# Side-chain changes in a minibinder against a DUF3768 protein

The surface covered by this binder combines strands bearing aromatic and nonpolar side chains, loops rich in acidic residues, and the target's C-terminal end. The target is a DUF3768 domain-containing protein from Rhizobiaceae, possibly a single domain of it, and the binder is a helical miniprotein of 94 residues. All structures and outcomes here are computed by a prediction model, and none is measured.

Target: MAGAAITRIASDGPPTPRHESPPTTAGFSFQEDDIATDDEKTIRIRELNDELRTTGRVLNGRVIAMGGLVNDTPEKRHQVFEAVAKFDEWTTGDDPYGEHDFGKVVVEGEAFIWKIDYYSLDEAHGSEHPDDQKTTIRVLTLMYAEDY

Starting design: QKTEDETLNLSIEEVQRFLLGYPNFERRGADPSLPYGERKALIKRRVRDEVERLNADPSLSPVERFERLAQFLKENFGASDYALRKLQRRLRAQ

At the start, binder Y22 and P23 rest against target Y119, binder Y36 and K40 meet target M66, G67 and D147, and binder residues 78 to 89 reach the loops around target E99 and E128. Each mutant is made from the best design so far and compared with it. All changes are in the binder.

## 1. Position 22

Y to D at position 22 is predicted to strengthen binding greatly. The loop tyrosine lies against target D117 and Y119; aspartate keeps these contacts and adds a hydrogen bond to Y119, while binder R17 and L20 engage target Y148 more fully. These gains appear to outweigh the like charge of nearby D117. The change is carried forward.

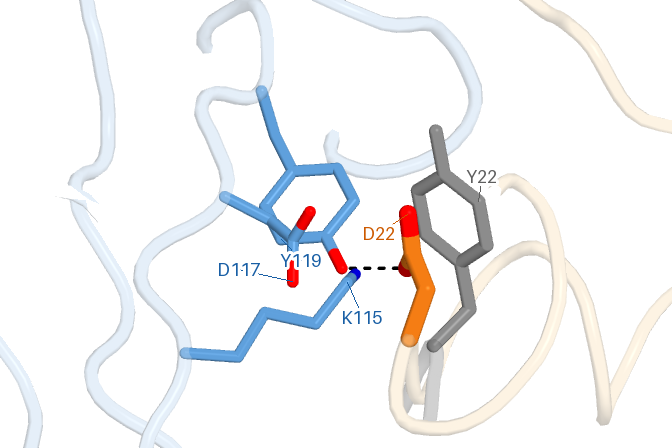
Y to D at position 22 near target K115, D117 and Y119, with the old side chain gray, the new one orange and target residues blue. Here and below, any dashes link polar atoms that lie close in one sampled model; the description keeps to bonds found in a majority of the models.

## 2. Position 22

With D to W at position 22, the mutant ranks far lower. Tryptophan leaves target D117 and Y119 and only grazes M66. The binder moves, and its K40 loses contact with target D147 and Y148, suggesting that the large ring fits poorly here. D22 stays.

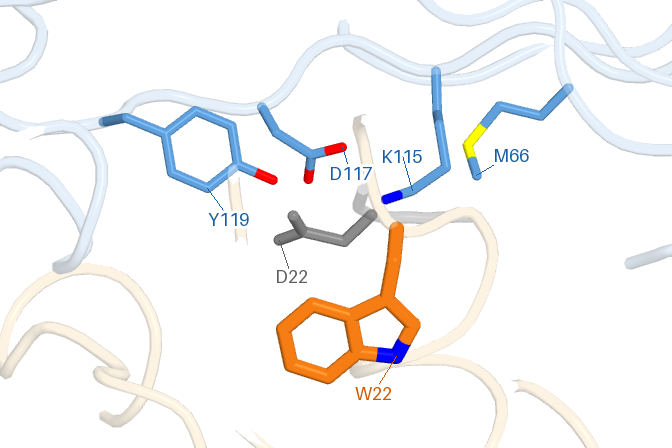
D to W at position 22, with target M66, K115, D117 and Y119.

## 3. Positions 24 and 36

N to R at position 24 and Y to L at position 36 give a poorer predicted binder. R24 still touches target Y119 but lacks asparagine's hydrogen bond to the E123 backbone. L36 touches only target D147, giving up tyrosine's hydrogen bond there and its contacts with M66, G67 and M143. The binder also repositions, and its R17 and L20 leave target Y148. The two effects cannot be separated, and neither change is kept.

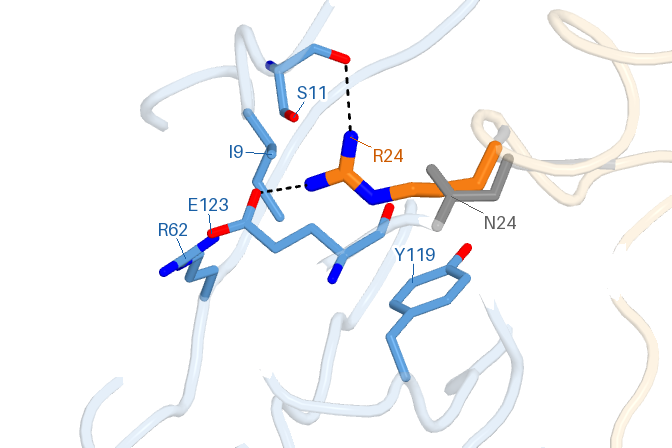
N to R at position 24, the old binder overlaid on the new pose, with target I9, S11, R62, Y119 and E123.

## 4. Positions 17 and 24

R to K at position 17 with N to L at position 24 is predicted to be helpful. K17 meets target Y148 as arginine does. L24, in the second helix, trades the bond to target E123 for contact with A124 and H125, and its backbone hydrogen-bonds to Y119. Broader nonpolar packing is a plausible cause, although neither change is tested alone. Both are carried forward.

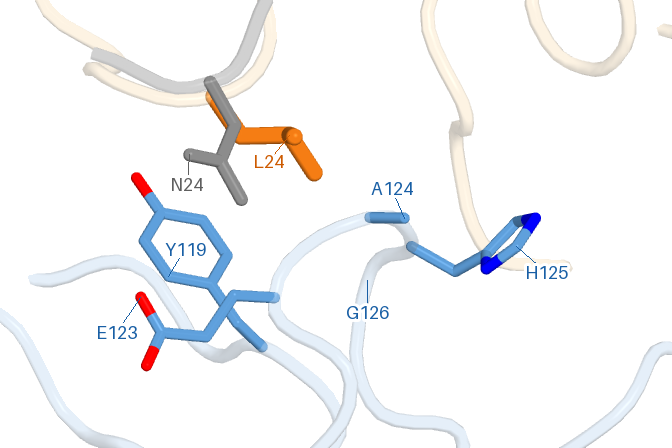
N to L at position 24, with target Y119, E123, A124, H125 and G126.

## 5. Position 20

L to F at position 20 is predicted to weaken binding sharply. Either loop residue touches target Y148, but with phenylalanine, binder K17 loses its hydrogen bond to Y148 and binder K40 loses contacts with target E146 and D147. The ring may crowd the target's C-terminus. L20 stays.

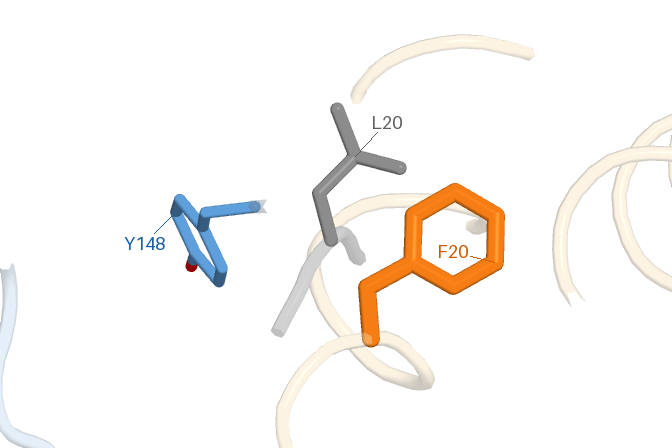
L to F at position 20, with target Y148.

## 6. Position 22

D to N at position 22 is predicted to be harmless. Asparagine keeps the hydrogen bond to target Y119 and replaces the like-charge approach to D117 with another. That this brings no gain suggests that size and hydrogen bonding matter more here than charge. D22 is retained.

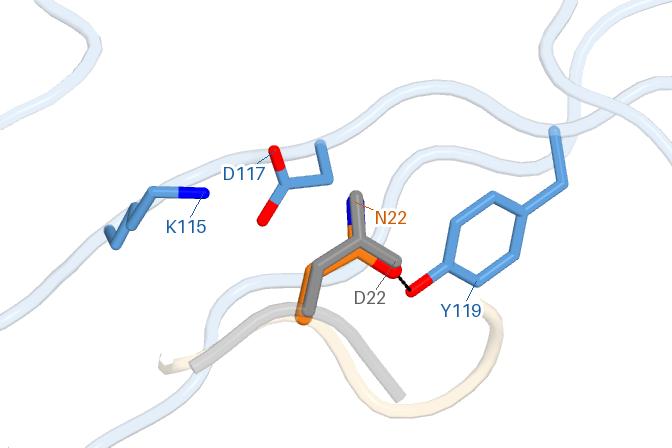
D to N at position 22, with target K115, D117 and Y119.

## 7. Position 22

The mutant with D to I at position 22 ranks much lower. Isoleucine touches target D117 and Y119, but its branched, nonpolar side chain cannot hydrogen-bond. Binder K17, L20 and K40 also lose contacts at the target's C-terminus, so a polar group here may help seat the surrounding region. The change is dropped.

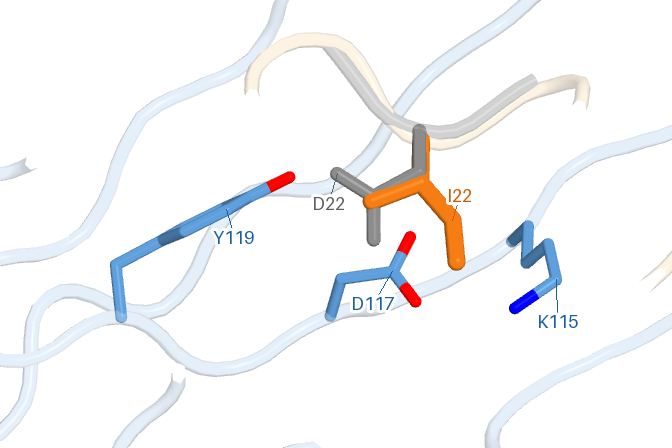
D to I at position 22, the old binder overlaid on the new pose, with target K115, D117 and Y119.

## 8. Position 81

D to E at position 81 leaves predicted binding about the same. This residue in the last helix hydrogen-bonds to target E128 through its backbone, which either acid can do. Glutamate also rests against E128, while binder K40 loses its packing with target D147. D81 remains.

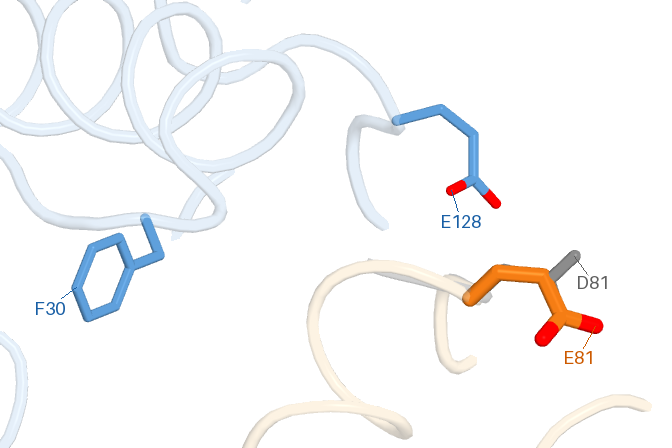
D to E at position 81, with target F30 and E128.

## 9. Position 40

K to T at position 40 is predicted to be harmful. From the third helix, lysine hydrogen-bonds to the backbone of target E146, D147 and Y148. Threonine, probably too short to reach, makes no lasting contact, and binder Y36 loses its bond to D147 too. K40 is kept.

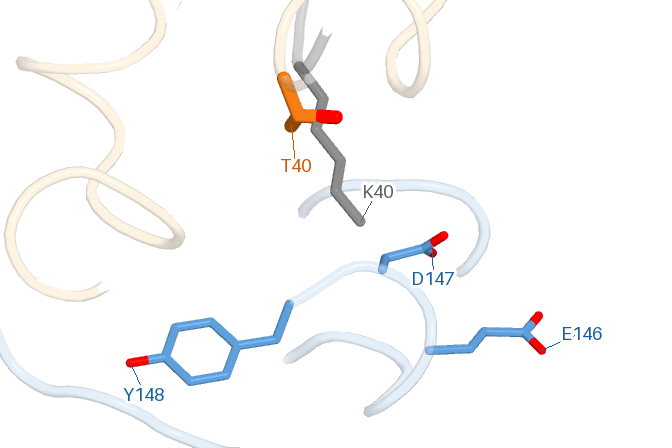
K to T at position 40, with target E146, D147 and Y148.

## 10. Position 26

E to D at position 26 yields a better predicted binder. Both acids sit in the second helix against target M66, so the contacts do not explain the gain. The change is carried forward.

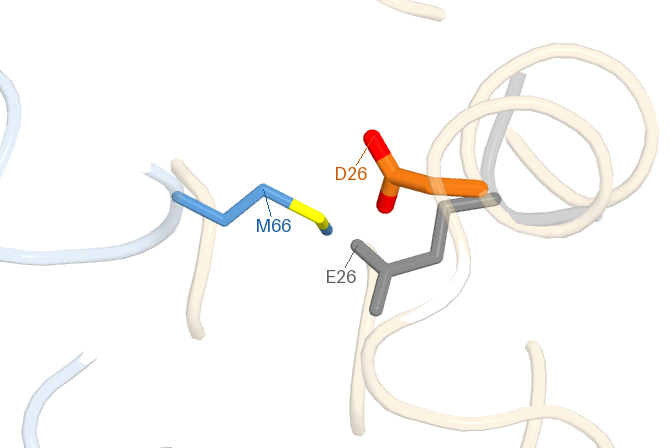
E to D at position 26, with target M66.

## 11. Positions 86 and 89

Together, K to E at position 86 and R to Y at position 89 are predicted to weaken binding greatly. K86 forms salt bridges with target E99 and D101; glutamate loses them, touches Y97 and brings a like charge near D101. Y89 keeps arginine's contact with target Y97 and adds P96. The charge reversal is the likelier cause, though it is not isolated. Both changes are dropped.

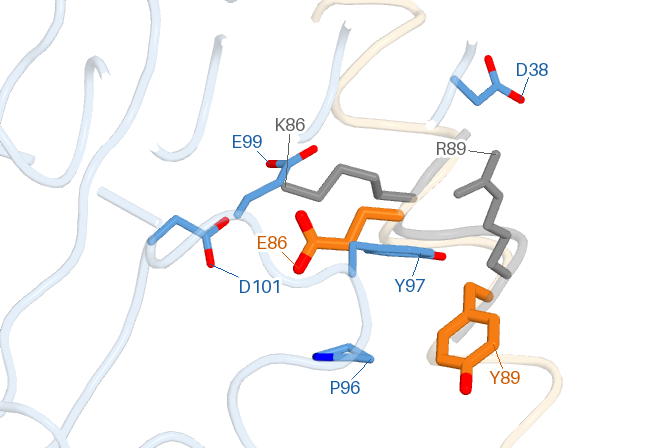
K to E at position 86 and R to Y at position 89, with target D38, P96, Y97, E99 and D101.

## 12. Position 26

D to Q at position 26 ranks lower. Contact with target M66 persists and offers no explanation. Since glutamate also trails aspartate, the shorter side chain may simply suit this site. D26 stays.

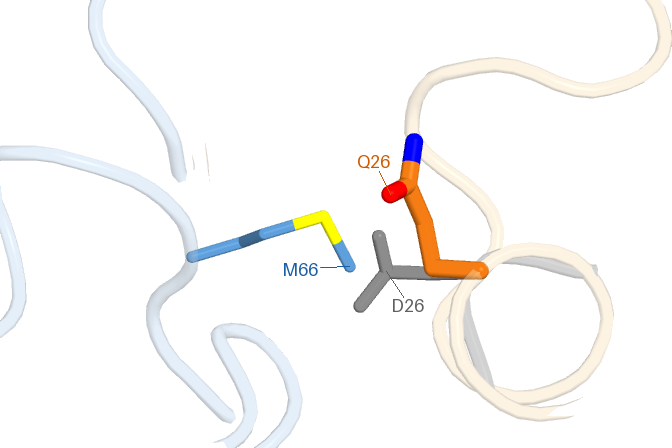
D to Q at position 26, with target M66.

## 13. Positions 20 and 28

L to A at position 20 with R to H at position 28 makes little predicted difference. Alanine still reaches target Y148. Histidine preserves arginine's hydrogen bond to the target A124 backbone and also lies against that residue, while binder D22 loses its packing with target Y119. The smaller residues seem tolerated as a pair, but are not adopted.

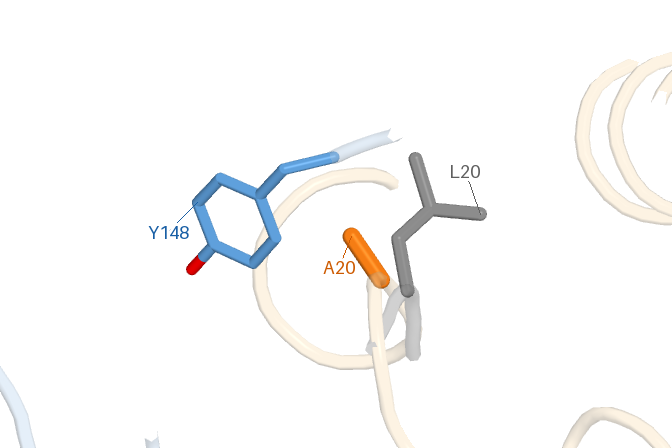
L to A at position 20, with target Y148.

## 14. Position 89

R to W at position 89 is predicted to be neutral. Both side chains offer a flat group and lie against target Y97, so a positive charge seems unnecessary here. R89 remains.

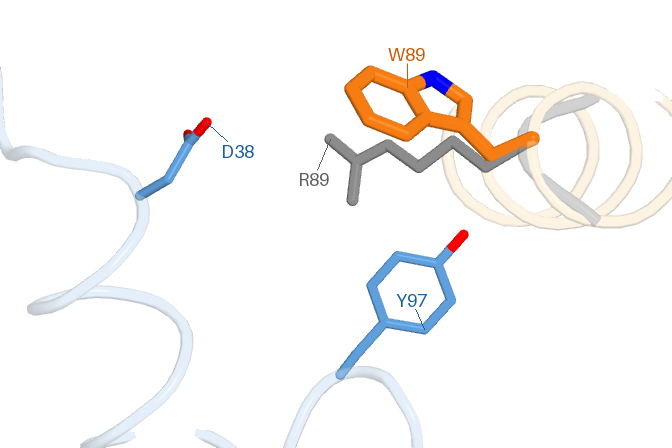
R to W at position 89, with target D38 and Y97.

## 15. Positions 22 and 28

D to W at position 22 and R to M at position 28 produce a much poorer predicted binder. W22 touches target D117 and Y119 without the hydrogen bond, and M28 loses the bond to target A124. The binder settles differently, gaining contacts with target F28, M66 and K115 while its P23 and L24 lose others. Tryptophan alone is already harmful in mutant 2, so methionine's share is unknown. Neither is kept.

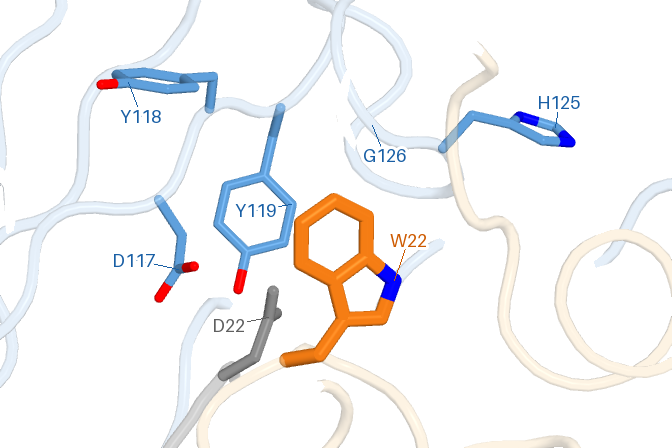
D to W at position 22, the old binder overlaid on the new pose, with target D117, Y118, Y119, H125 and G126.

## 16. Position 81

D to Y at position 81 is predicted to be very harmful. The backbone bond to target E128 survives and the like-charge pairing disappears, so local contacts do not explain the drop. Farther away, binder G21 and Y82 gain contacts, but L20 leaves target Y148 and D22 leaves target D117. The ring may alter how the whole binder sits. D81 stays.

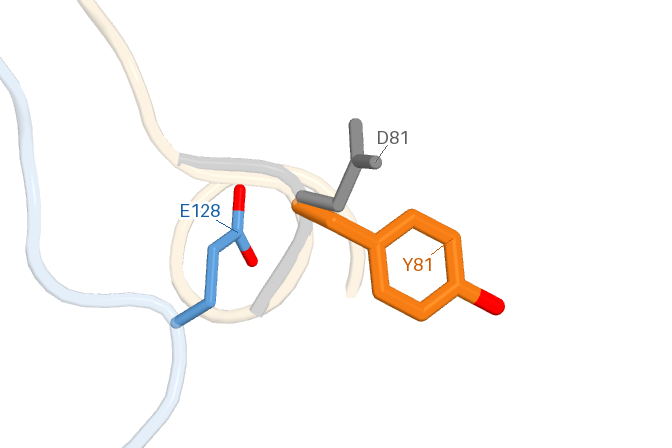
D to Y at position 81, with target E128.

## The final design and what the target favors

The best design overall is mutant 10, which carries K17, D22, L24 and D26. It ranks far higher than the start, and its interface is predicted with confidence.

Final design: QKTEDETLNLSIEEVQKFLLGDPLFDRRGADPSLPYGERKALIKRRVRDEVERLNADPSLSPVERFERLAQFLKENFGASDYALRKLQRRLRAQ

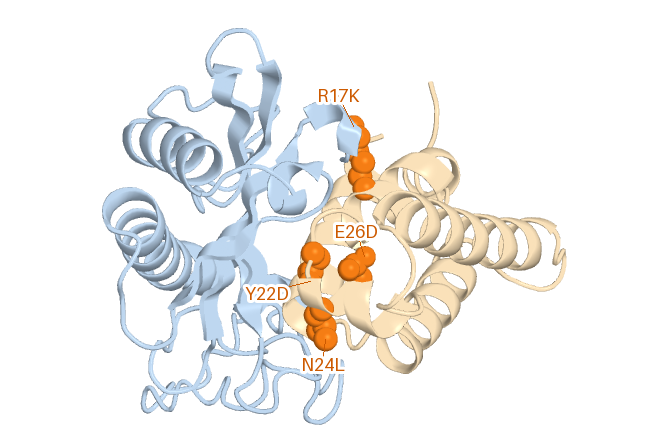
The final complex, with the target pale blue, the binder pale orange and side chains that differ from the start as orange spheres.

Around target D117 and Y119, the predictions favor a small hydrogen-bonding residue, D or N, at binder position 22, over Y, W or I. Beside it, binder P23 and L24 supply nonpolar contact, though L24 is supported only together with K17. Against target M66, position 26 does better with D than with E or Q.

At the target's C-terminus, the predictions favor the long, positive K40 and, less certainly, the tyrosine at binder position 36. Position 20 appears to accept L or A, but F is disfavored.

Along the acidic loops, the predictions favor D or E over Y at binder position 81, and probably a positive side chain at 86 facing target E99 and D101. Position 89 accepts R or W. Binder G78, S80 and Y82 also hold these loops but are untested. The main things to avoid are bulky rings at positions 20, 22 and 81 and the loss of the hydrogen bonds made by positions 22 and 40.